Fitting a helical minibinder to an FMN-binding split barrel

The chemical problem at this site was how to cover a surface made mostly of beta strands, where aromatic and aliphatic side chains lay among serines, glutamines and exposed backbone. Burying the greasy groups tends to pay, while burying polar ones without a partner tends to cost. The target was a bacterial general stress protein with an FMN-binding split barrel domain, and the binder was a helical protein of 75 residues. All the structures and binding effects here came from prediction, and none from a lab experiment.

Target sequence: MMQLTLASLAEKMKDIDFAMLSTHADDGQIGARPMSNNRDVAYGGDSYYFTTEDTLMVKDIERDPRVGLSFQGRTGLLKQNPLFIAVEGRADLIRDRDAFEAHWNSDLQGWFEEGPDTPGLVMIRVHAERAHVWDGENEAEMELG

Starting binder: SMTKKEEFYFKALGSLYYGIVWALKYNPELAEAYHREFVDNLKKLPKHKQKEAMELVEEKGDNPELIRRLKEAVQ

A model of the two together, with the target as the first chain:
């Protein structure tokens, strides 16, 4: 029987490069796009992503902060137990310059040449409320605060 | 070779593919969103990389009907 804790969830997420962030679009459809995970930081229940004010995802989150994240592990090993993680959460839009610096990493320089001073820069914090894991034939879920 | 943004788009296609496979069972509306994003990311690549990506999906993918639909969508 699979036991899901924050520690085991973090271990399953550790090597996954991308999360798919889903938002409520203004036409009633789901918008979704890949976001880069910072694999240098262990997952603790919050996910942080950078974007800009003029994106649809920022407009969607301002209208409705309820979001989803999905993680797809072991995608290159078709004979292995596939790993899927769905997170239900709420997003905050952070515009504080000190917070940008606290979460900045050098890989972002290719997307944001002016660094934390990039005009219109926004950081998305997704606070997980619930996680659901499919790890091969095993399935589990947990509440997070 | 690819730019950093093109590398992101290329690498994300695997996750989007398996996201669609999963979502078709559990959330068809989300599957449609991932399908649109797959096509969008693919079309941001140079043509020879688009071909390379679709060959990998055909070789390694596990859902023939989805692969057929993705091939049609990118025509």
């Amino acid at each position: 029987m699979m036991q899901l804790t924050l520690a085991s969830l973090a271990e399953k997420m550790k090597d996954i490069d991308f999360a798919m962030l889903s938002t409520h679009a203004d036409d009633g459809q789901i918008g979704a796009r890949p976001m880069s995970n910072n694999r240098d930081v262990a997952y603790g229940g919050d996910s942080y992503y950078f974007t800009t004010e003029d994106t649809l995802m920022v407009k969607d989150i301002e209208r409705d902060p309820r979001v989803g994240l999905s993680f797809q592990g072991r995608t290159g090993l078709l004979k292995q137990n596939p790993l899927f993680i769905a997170v239900e959460g709420r997003a905050d839009l952070i515009r504080d310059r000190d917070a940008f610096e606290a979460h900045w990493n050098s890989d972002l320089q290719g997307w944001f040449e002016e660094g934390p001073d990039t005009p219109g820069l926004v950081m998305i914090r997704v606070h997980a409320e619930r996680a659901h894991v499919w790890d091969g034939e095993n399935e589990a879920e947990m509440e997070l605060g | 070779s690819m730019t950093k943004k093109e590398e992101f788009y290329f690498k994300a296609l695997g996750s989007l593919y398996y996201g669609i496979v999963w979502a078709l069972k559990y959330n068809p509306e989300l599957a449609e969103a991932y399908h649109r994003e797959f096509v969008d990311n693919l079309k941001k690549l140079p043509k020879h990389k688009q071909k390379e990506a679709m060959e990998l999906v055909e070789e390694k993918g596990d859902n023939p009907e989805l692969i057929r639909r993705l091939k049609e969508a990118v025509q």

Mutations always refer to the binder. Each mutant was built on the best design so far, which I call the reference, and compared with it.

With Y26F applied, predicted binding was maintained. Binder Y26, in helix 1, lay against target W134, and phenylalanine did the same. The hydroxyl apparently added little in this setting, and the starting design remained the reference.

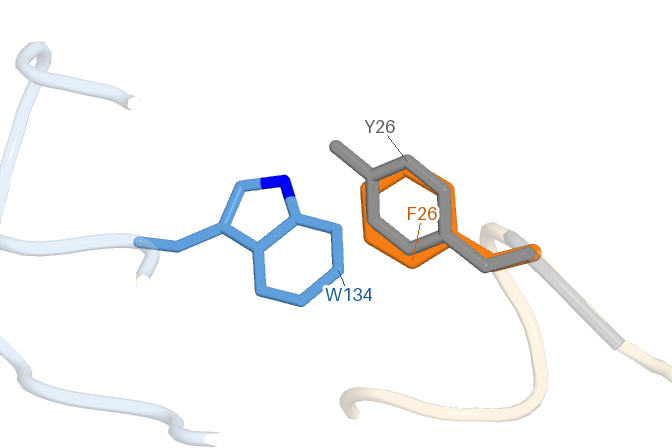
Y26F beside target W134, with the old side chain in gray, the new one in orange and the target in blue. The close-ups each come from a single predicted structure, whose polar contacts are dashed; the discussion ignores those that don't recur across predictions.

The L16K mutant showed a large loss of predicted affinity. Binder L16, in helix 1, had rested on target M20, whereas the mutant could not be placed on the target with any confidence. Putting a charge against a methionine, where it would probably be stripped of water, was a likely cause.

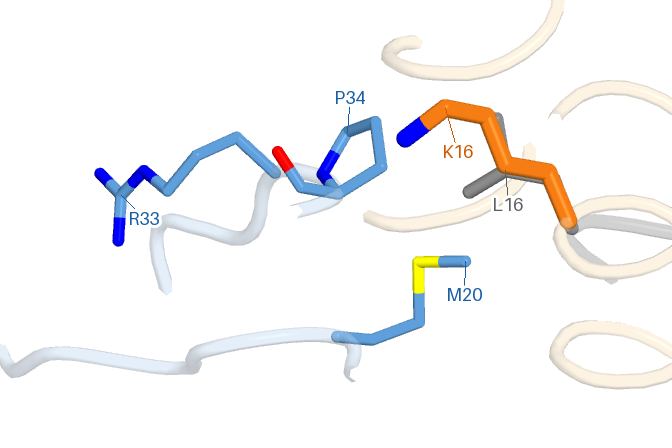
L16K laid onto the reference pose, with target M20, R33 and P34.

Introducing E37M lowered predicted binding sharply. In helix 2, both glutamate and methionine lay against target A32, R33 and P34, so the contacts alone did not explain the drop. My inference was that the negative charge suited the neighborhood of target R33 in a way that a neutral chain of similar length could not.

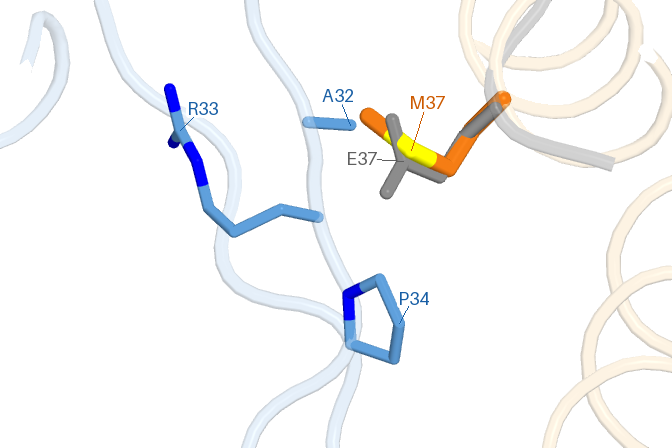
E37M with target A32, R33 and P34.

G19H made modelled binding stronger. Binder G19, in helix 1, had only grazed target Q72. Histidine reached target M20, S70, F71, Q72 and F84, and hydrogen bonded to both the side chain and the backbone of S70. A flat ring with polar nitrogens seemed well suited to this partly greasy, partly polar space. This mutant became the reference.

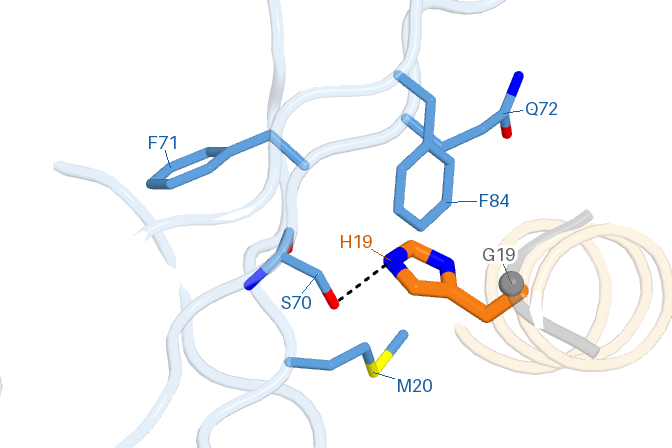
G19H with target M20, S70, F71, Q72 and F84.

K60E looked neutral for predicted binding. This helix 3 position made no consistent contact with the target as either lysine or glutamate, which probably explained why a full charge reversal mattered so little. It was not kept.

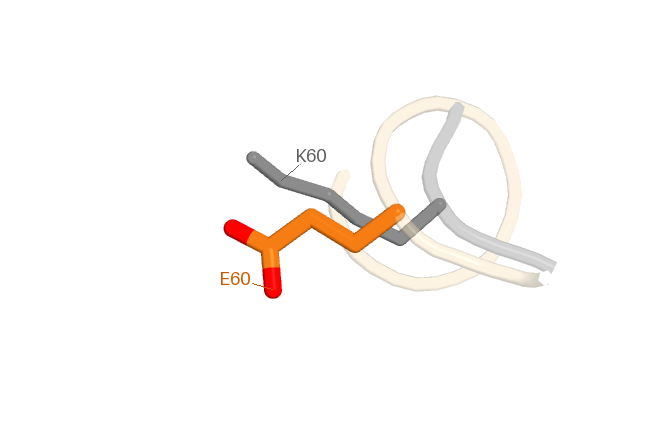
K60E, with no target residue close enough to be drawn.

A12Y together with H19M greatly weakened predicted binding. In helix 1, binder A12 had touched target F18 and P34, but tyrosine kept only F18. Methionine at 19 lost target F84 and the hydrogen bonds to S70. Binder F8 also came away from target M35 and S36, and binder K11 from F18, despite some new contacts by binder S15 and W22. Crowding at 12 or lost polar pairing at 19 could each have been responsible.

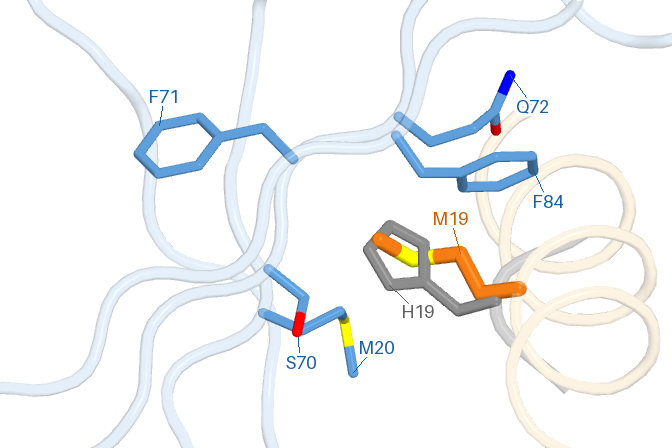
H19M with target M20, S70, F71, Q72 and F84.

With Y18K and R36M applied, binding was predicted to be reduced. Lysine at binder position 18, in helix 1, still touched target Q72 as the tyrosine had. In helix 2, binder R36 had lain against target Q29 and hydrogen bonded to the backbone of I30, while methionine held on to neither. That was the more visible loss, though removing the ring at 18 may also have mattered.

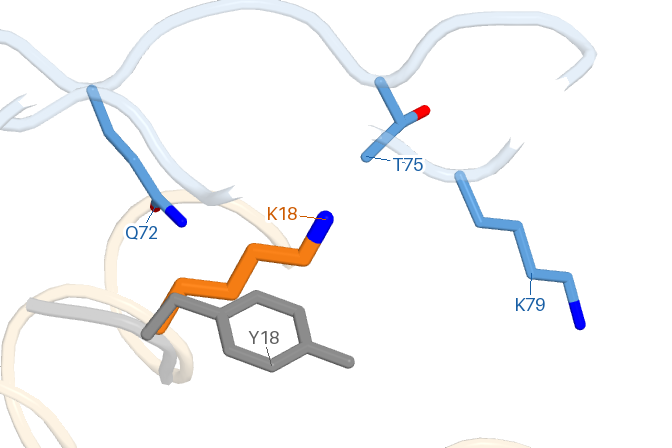
Y18K with target Q72, T75 and K79.

The mutant carrying K4V and Y34F gained predicted affinity. Binder K4, near the start of helix 1, had rested on target G110, and valine only brushed G110 and W111. Phenylalanine at 34, in helix 2, kept the packing on target M20 and A32 but gave up the hydrogen bond to S70. Elsewhere, binder Y18 picked up target L78, binder W22 picked up A86, and binder Y26 gained a hydrogen bond to W134.

Perhaps the hydroxyl at 34 was dispensable with binder H19 already pairing with target S70, but neither mutation was tested alone. Both went into the new reference.

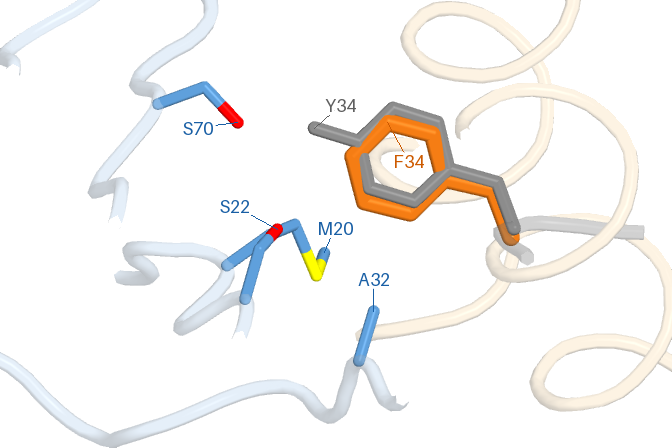
Y34F with target M20, S22, A32 and S70.

Introducing V57Y left predicted binding about where it was. Binder V57, in helix 3, had touched target L78, while tyrosine found no lasting partner. Binder Y18 also lost L78, and binder S15 gained target F18. The packing on L78 therefore looked dispensable, and the reference stayed unchanged.

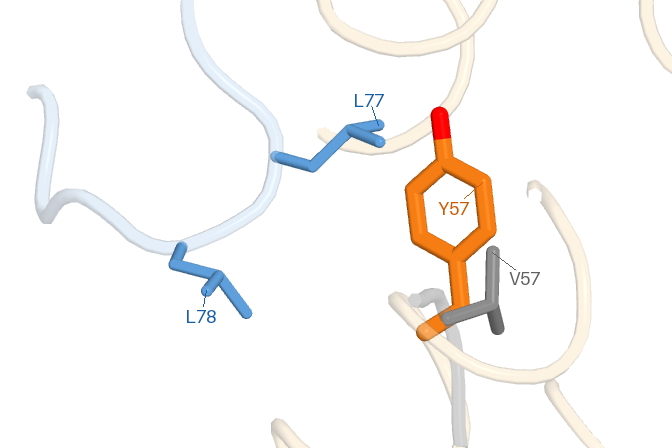
V57Y with target L77 and L78.

K11N made no real difference to computed binding. Lysine and asparagine at this helix 1 position both lay against target F18, suggesting that the contact needed neither a positive charge nor a long chain. The reference kept its lysine.

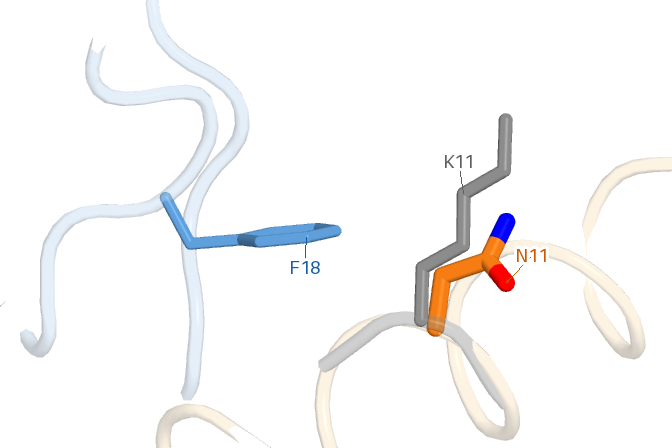
K11N beside target F18.

A12L with F34W appeared to hurt predicted binding badly. Leucine at 12 still touched target F18 and P34, but tryptophan at 34 kept M20 and lost A32. Binder F8 lost target P34, M35 and S36, while binder K60 gained L78. F8 had also slipped in the mutant containing A12Y, so I suspected that bulk at 12 propped helix 1 away from the target, although both results involved a second mutation.

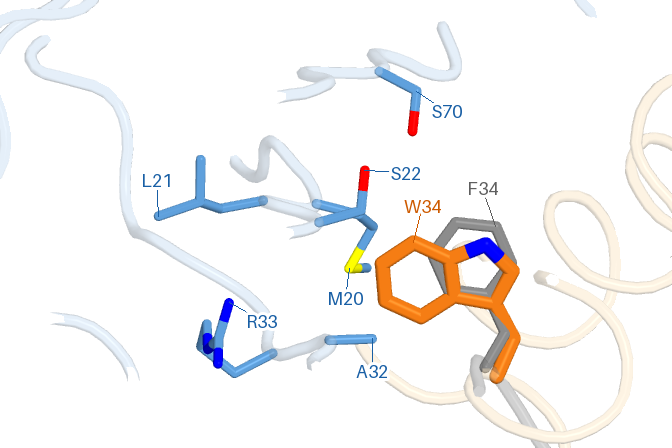
F34W with target M20, S22, A32 and S70 among the surrounding residues.

K5F combined with R36W weakened modelled binding by a large margin. Phenylalanine at 5, in helix 1, lay on target W111 just as lysine had. Tryptophan at 36 lost the hydrogen bond to the backbone of target I30 and found no stable replacement. Binder Y9 also left target W111, and binder Y18 left L78. The new rings thus brought no new partners, and either could have contributed to the drop.

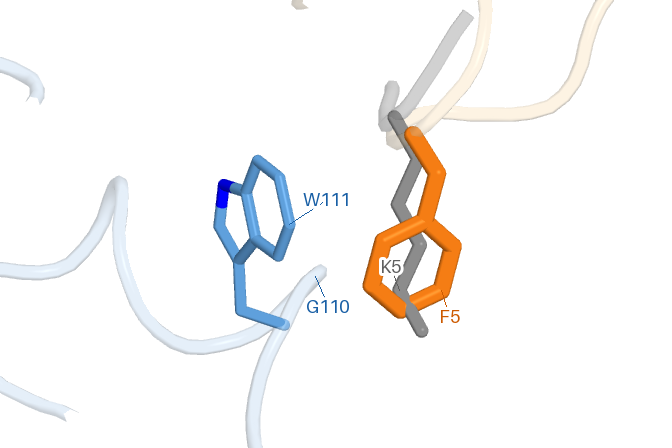
K5F with target G110 and W111.

With W22M and E37P applied, predicted binding was greatly reduced, and no reliable bound pose emerged. Binder W22, in helix 1, had covered target F84, A86 and W134, a broad hydrophobic patch that methionine would struggle to span. Proline at 37 removed the acid beside target R33 and probably disturbed helix 2, since it cannot donate a backbone hydrogen bond. Either might have been enough.

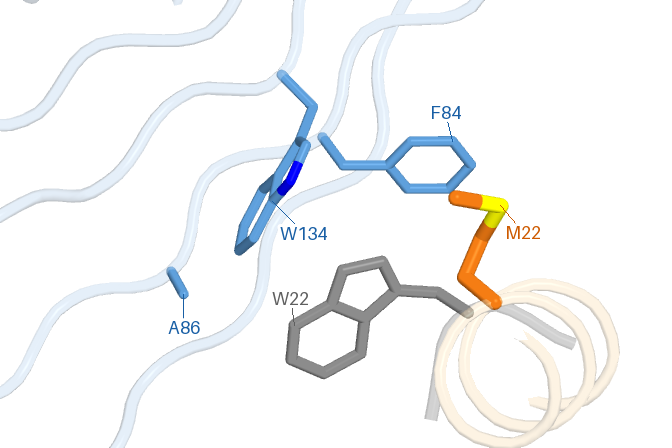
W22M with target F84, A86 and W134.

The L16I and F34R mutant suffered a large loss of predicted affinity, again without a trustworthy pose. Binder L16 and F34 had both packed against target M20, with F34 also on A32. Arginine brought charge to that nonpolar patch, which made it my main suspect, but the beta-branched isoleucine may also have fitted poorly.

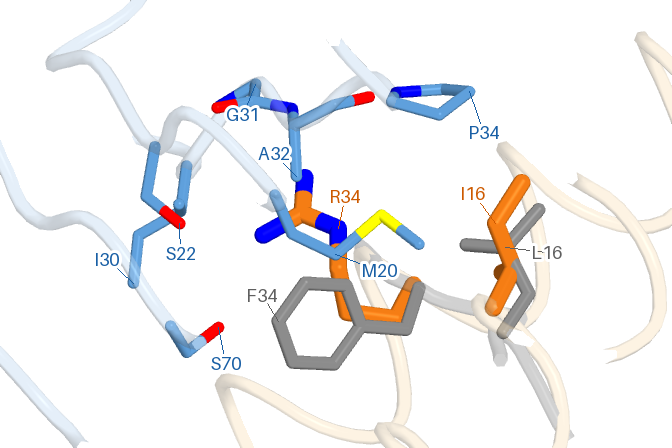
L16I and F34R laid onto the reference pose, with target M20, A32, P34 and S70 among the residues shown.

Introducing L30V and R36S, both in helix 2, lowered predicted binding steeply. Binder L30 had packed against the side chain of target I30, which the shorter valine hardly reached. Serine at 36 lost the hydrogen bond to the backbone of that same residue. Together they seemed to loosen the hold on both the greasy and the polar parts of I30.

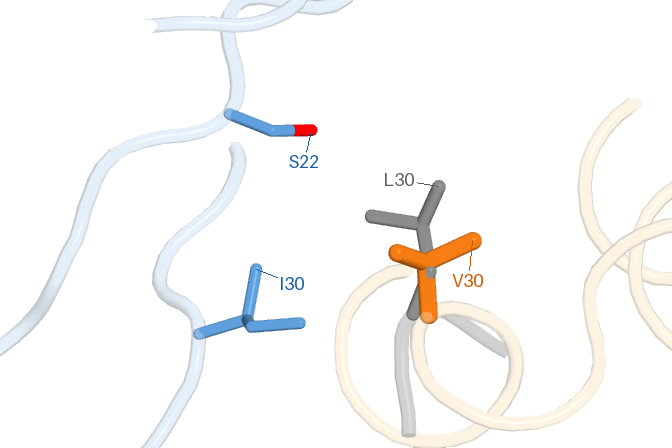
L30V with target S22 and I30.

A33S plus F34V made computed binding much weaker. In helix 2, binder A33 had packed on target I30, and serine instead hydrogen bonded to its backbone. Valine at 34 only skimmed target M20 and A32. The new bond plausibly could not make up for the space left by the ring, though the serine may have carried its own cost.

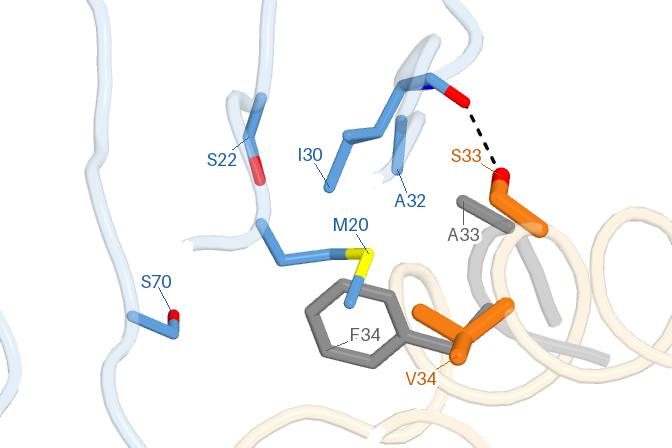
A33S and F34V with target M20, S22, I30, A32 and S70.

F8M with Y18F, both in helix 1, seemed to hurt predicted binding. Binder F8 had spanned target F18, P34, M35, S36 and W111, whereas methionine reached only F18 and W111. In this reference, binder Y18 touched target Q72, L78, K79 and Q80 and hydrogen bonded to the backbone of L78, but phenylalanine retained only Q72. Both positions lost coverage, so the blame could not be assigned to one.

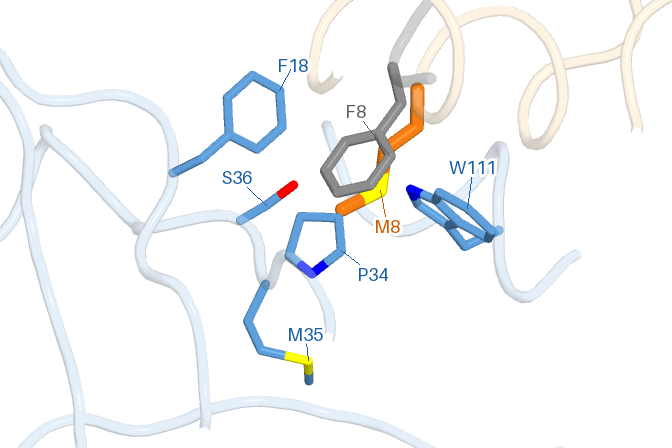
F8M with target F18, P34, M35, S36 and W111.

Y26Q together with N41I improved predicted binding. Glutamine at 26 stayed against target W134, without the hydrogen bond the tyrosine had acquired. Binder N41, in helix 2, had scarcely reached target P34, and isoleucine packed against it. Binder Y9 also gained target P34 and binder W22 gained S70, while binder Y18 lost L78. Better nonpolar cover of the proline was an appealing explanation, but the mutations were not separated. Both were kept.

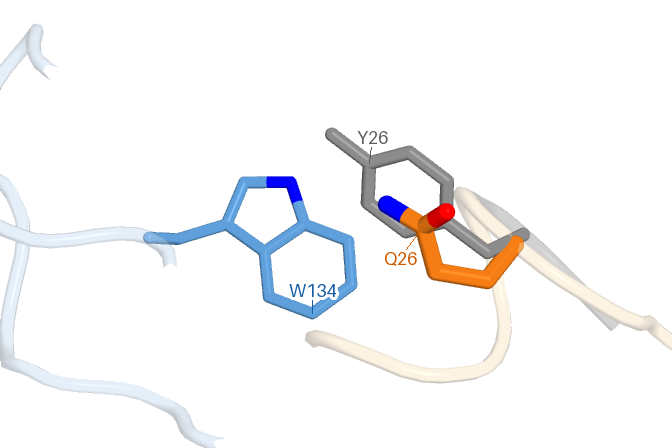
Y26Q beside target W134.

That mutant was the best design overall, carrying K4V, G19H, Y26Q, Y34F and N41I. Its predicted binding was far better than that of the start, and its interface was modelled with confidence.

Final binder: SMTVKEEFYFKALGSLYYHIVWALKQNPELAEAFHREFVDILKKLPKHKQKEAMELVEEKGDNPELIRRLKEAVQ

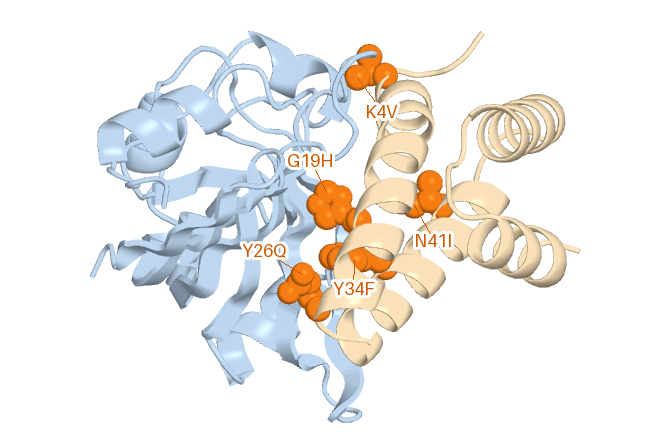
The final complex, with the target in pale blue, the binder in pale orange and the side chains that differ from the start as orange spheres.

For this target, the predictions favored a hydrophobic contact surface with a few well-placed polar groups. On binder helix 1, that meant an aromatic F8 between target F18, P34 and W111, a small A12 beside it, a nonpolar L16 on target M20, and a broad W22 over target F84, A86 and W134. Histidine at 19, packing while hydrogen bonding to target S70, was the only gain traced to a single mutation.

On binder helix 2, they favored L30 and A33 against target I30, with R36 bonding to its backbone, an uncharged ring of phenylalanine size at 34 over target M20 and A32, and the acidic E37 beside target R33. A hydrophobic I41 on target P34 also belonged to the best combination. Binder positions 11, 26, 57 and 60 tolerated the changes tried.

The predictions argued most directly against a positive charge at binder position 16 and against trading away the glutamate at 37. With less certainty, because the evidence came from paired mutations, they also argued against bulk at 12, a charged, smaller or larger residue at 34, trimming F8, W22 or L30, and replacing R36.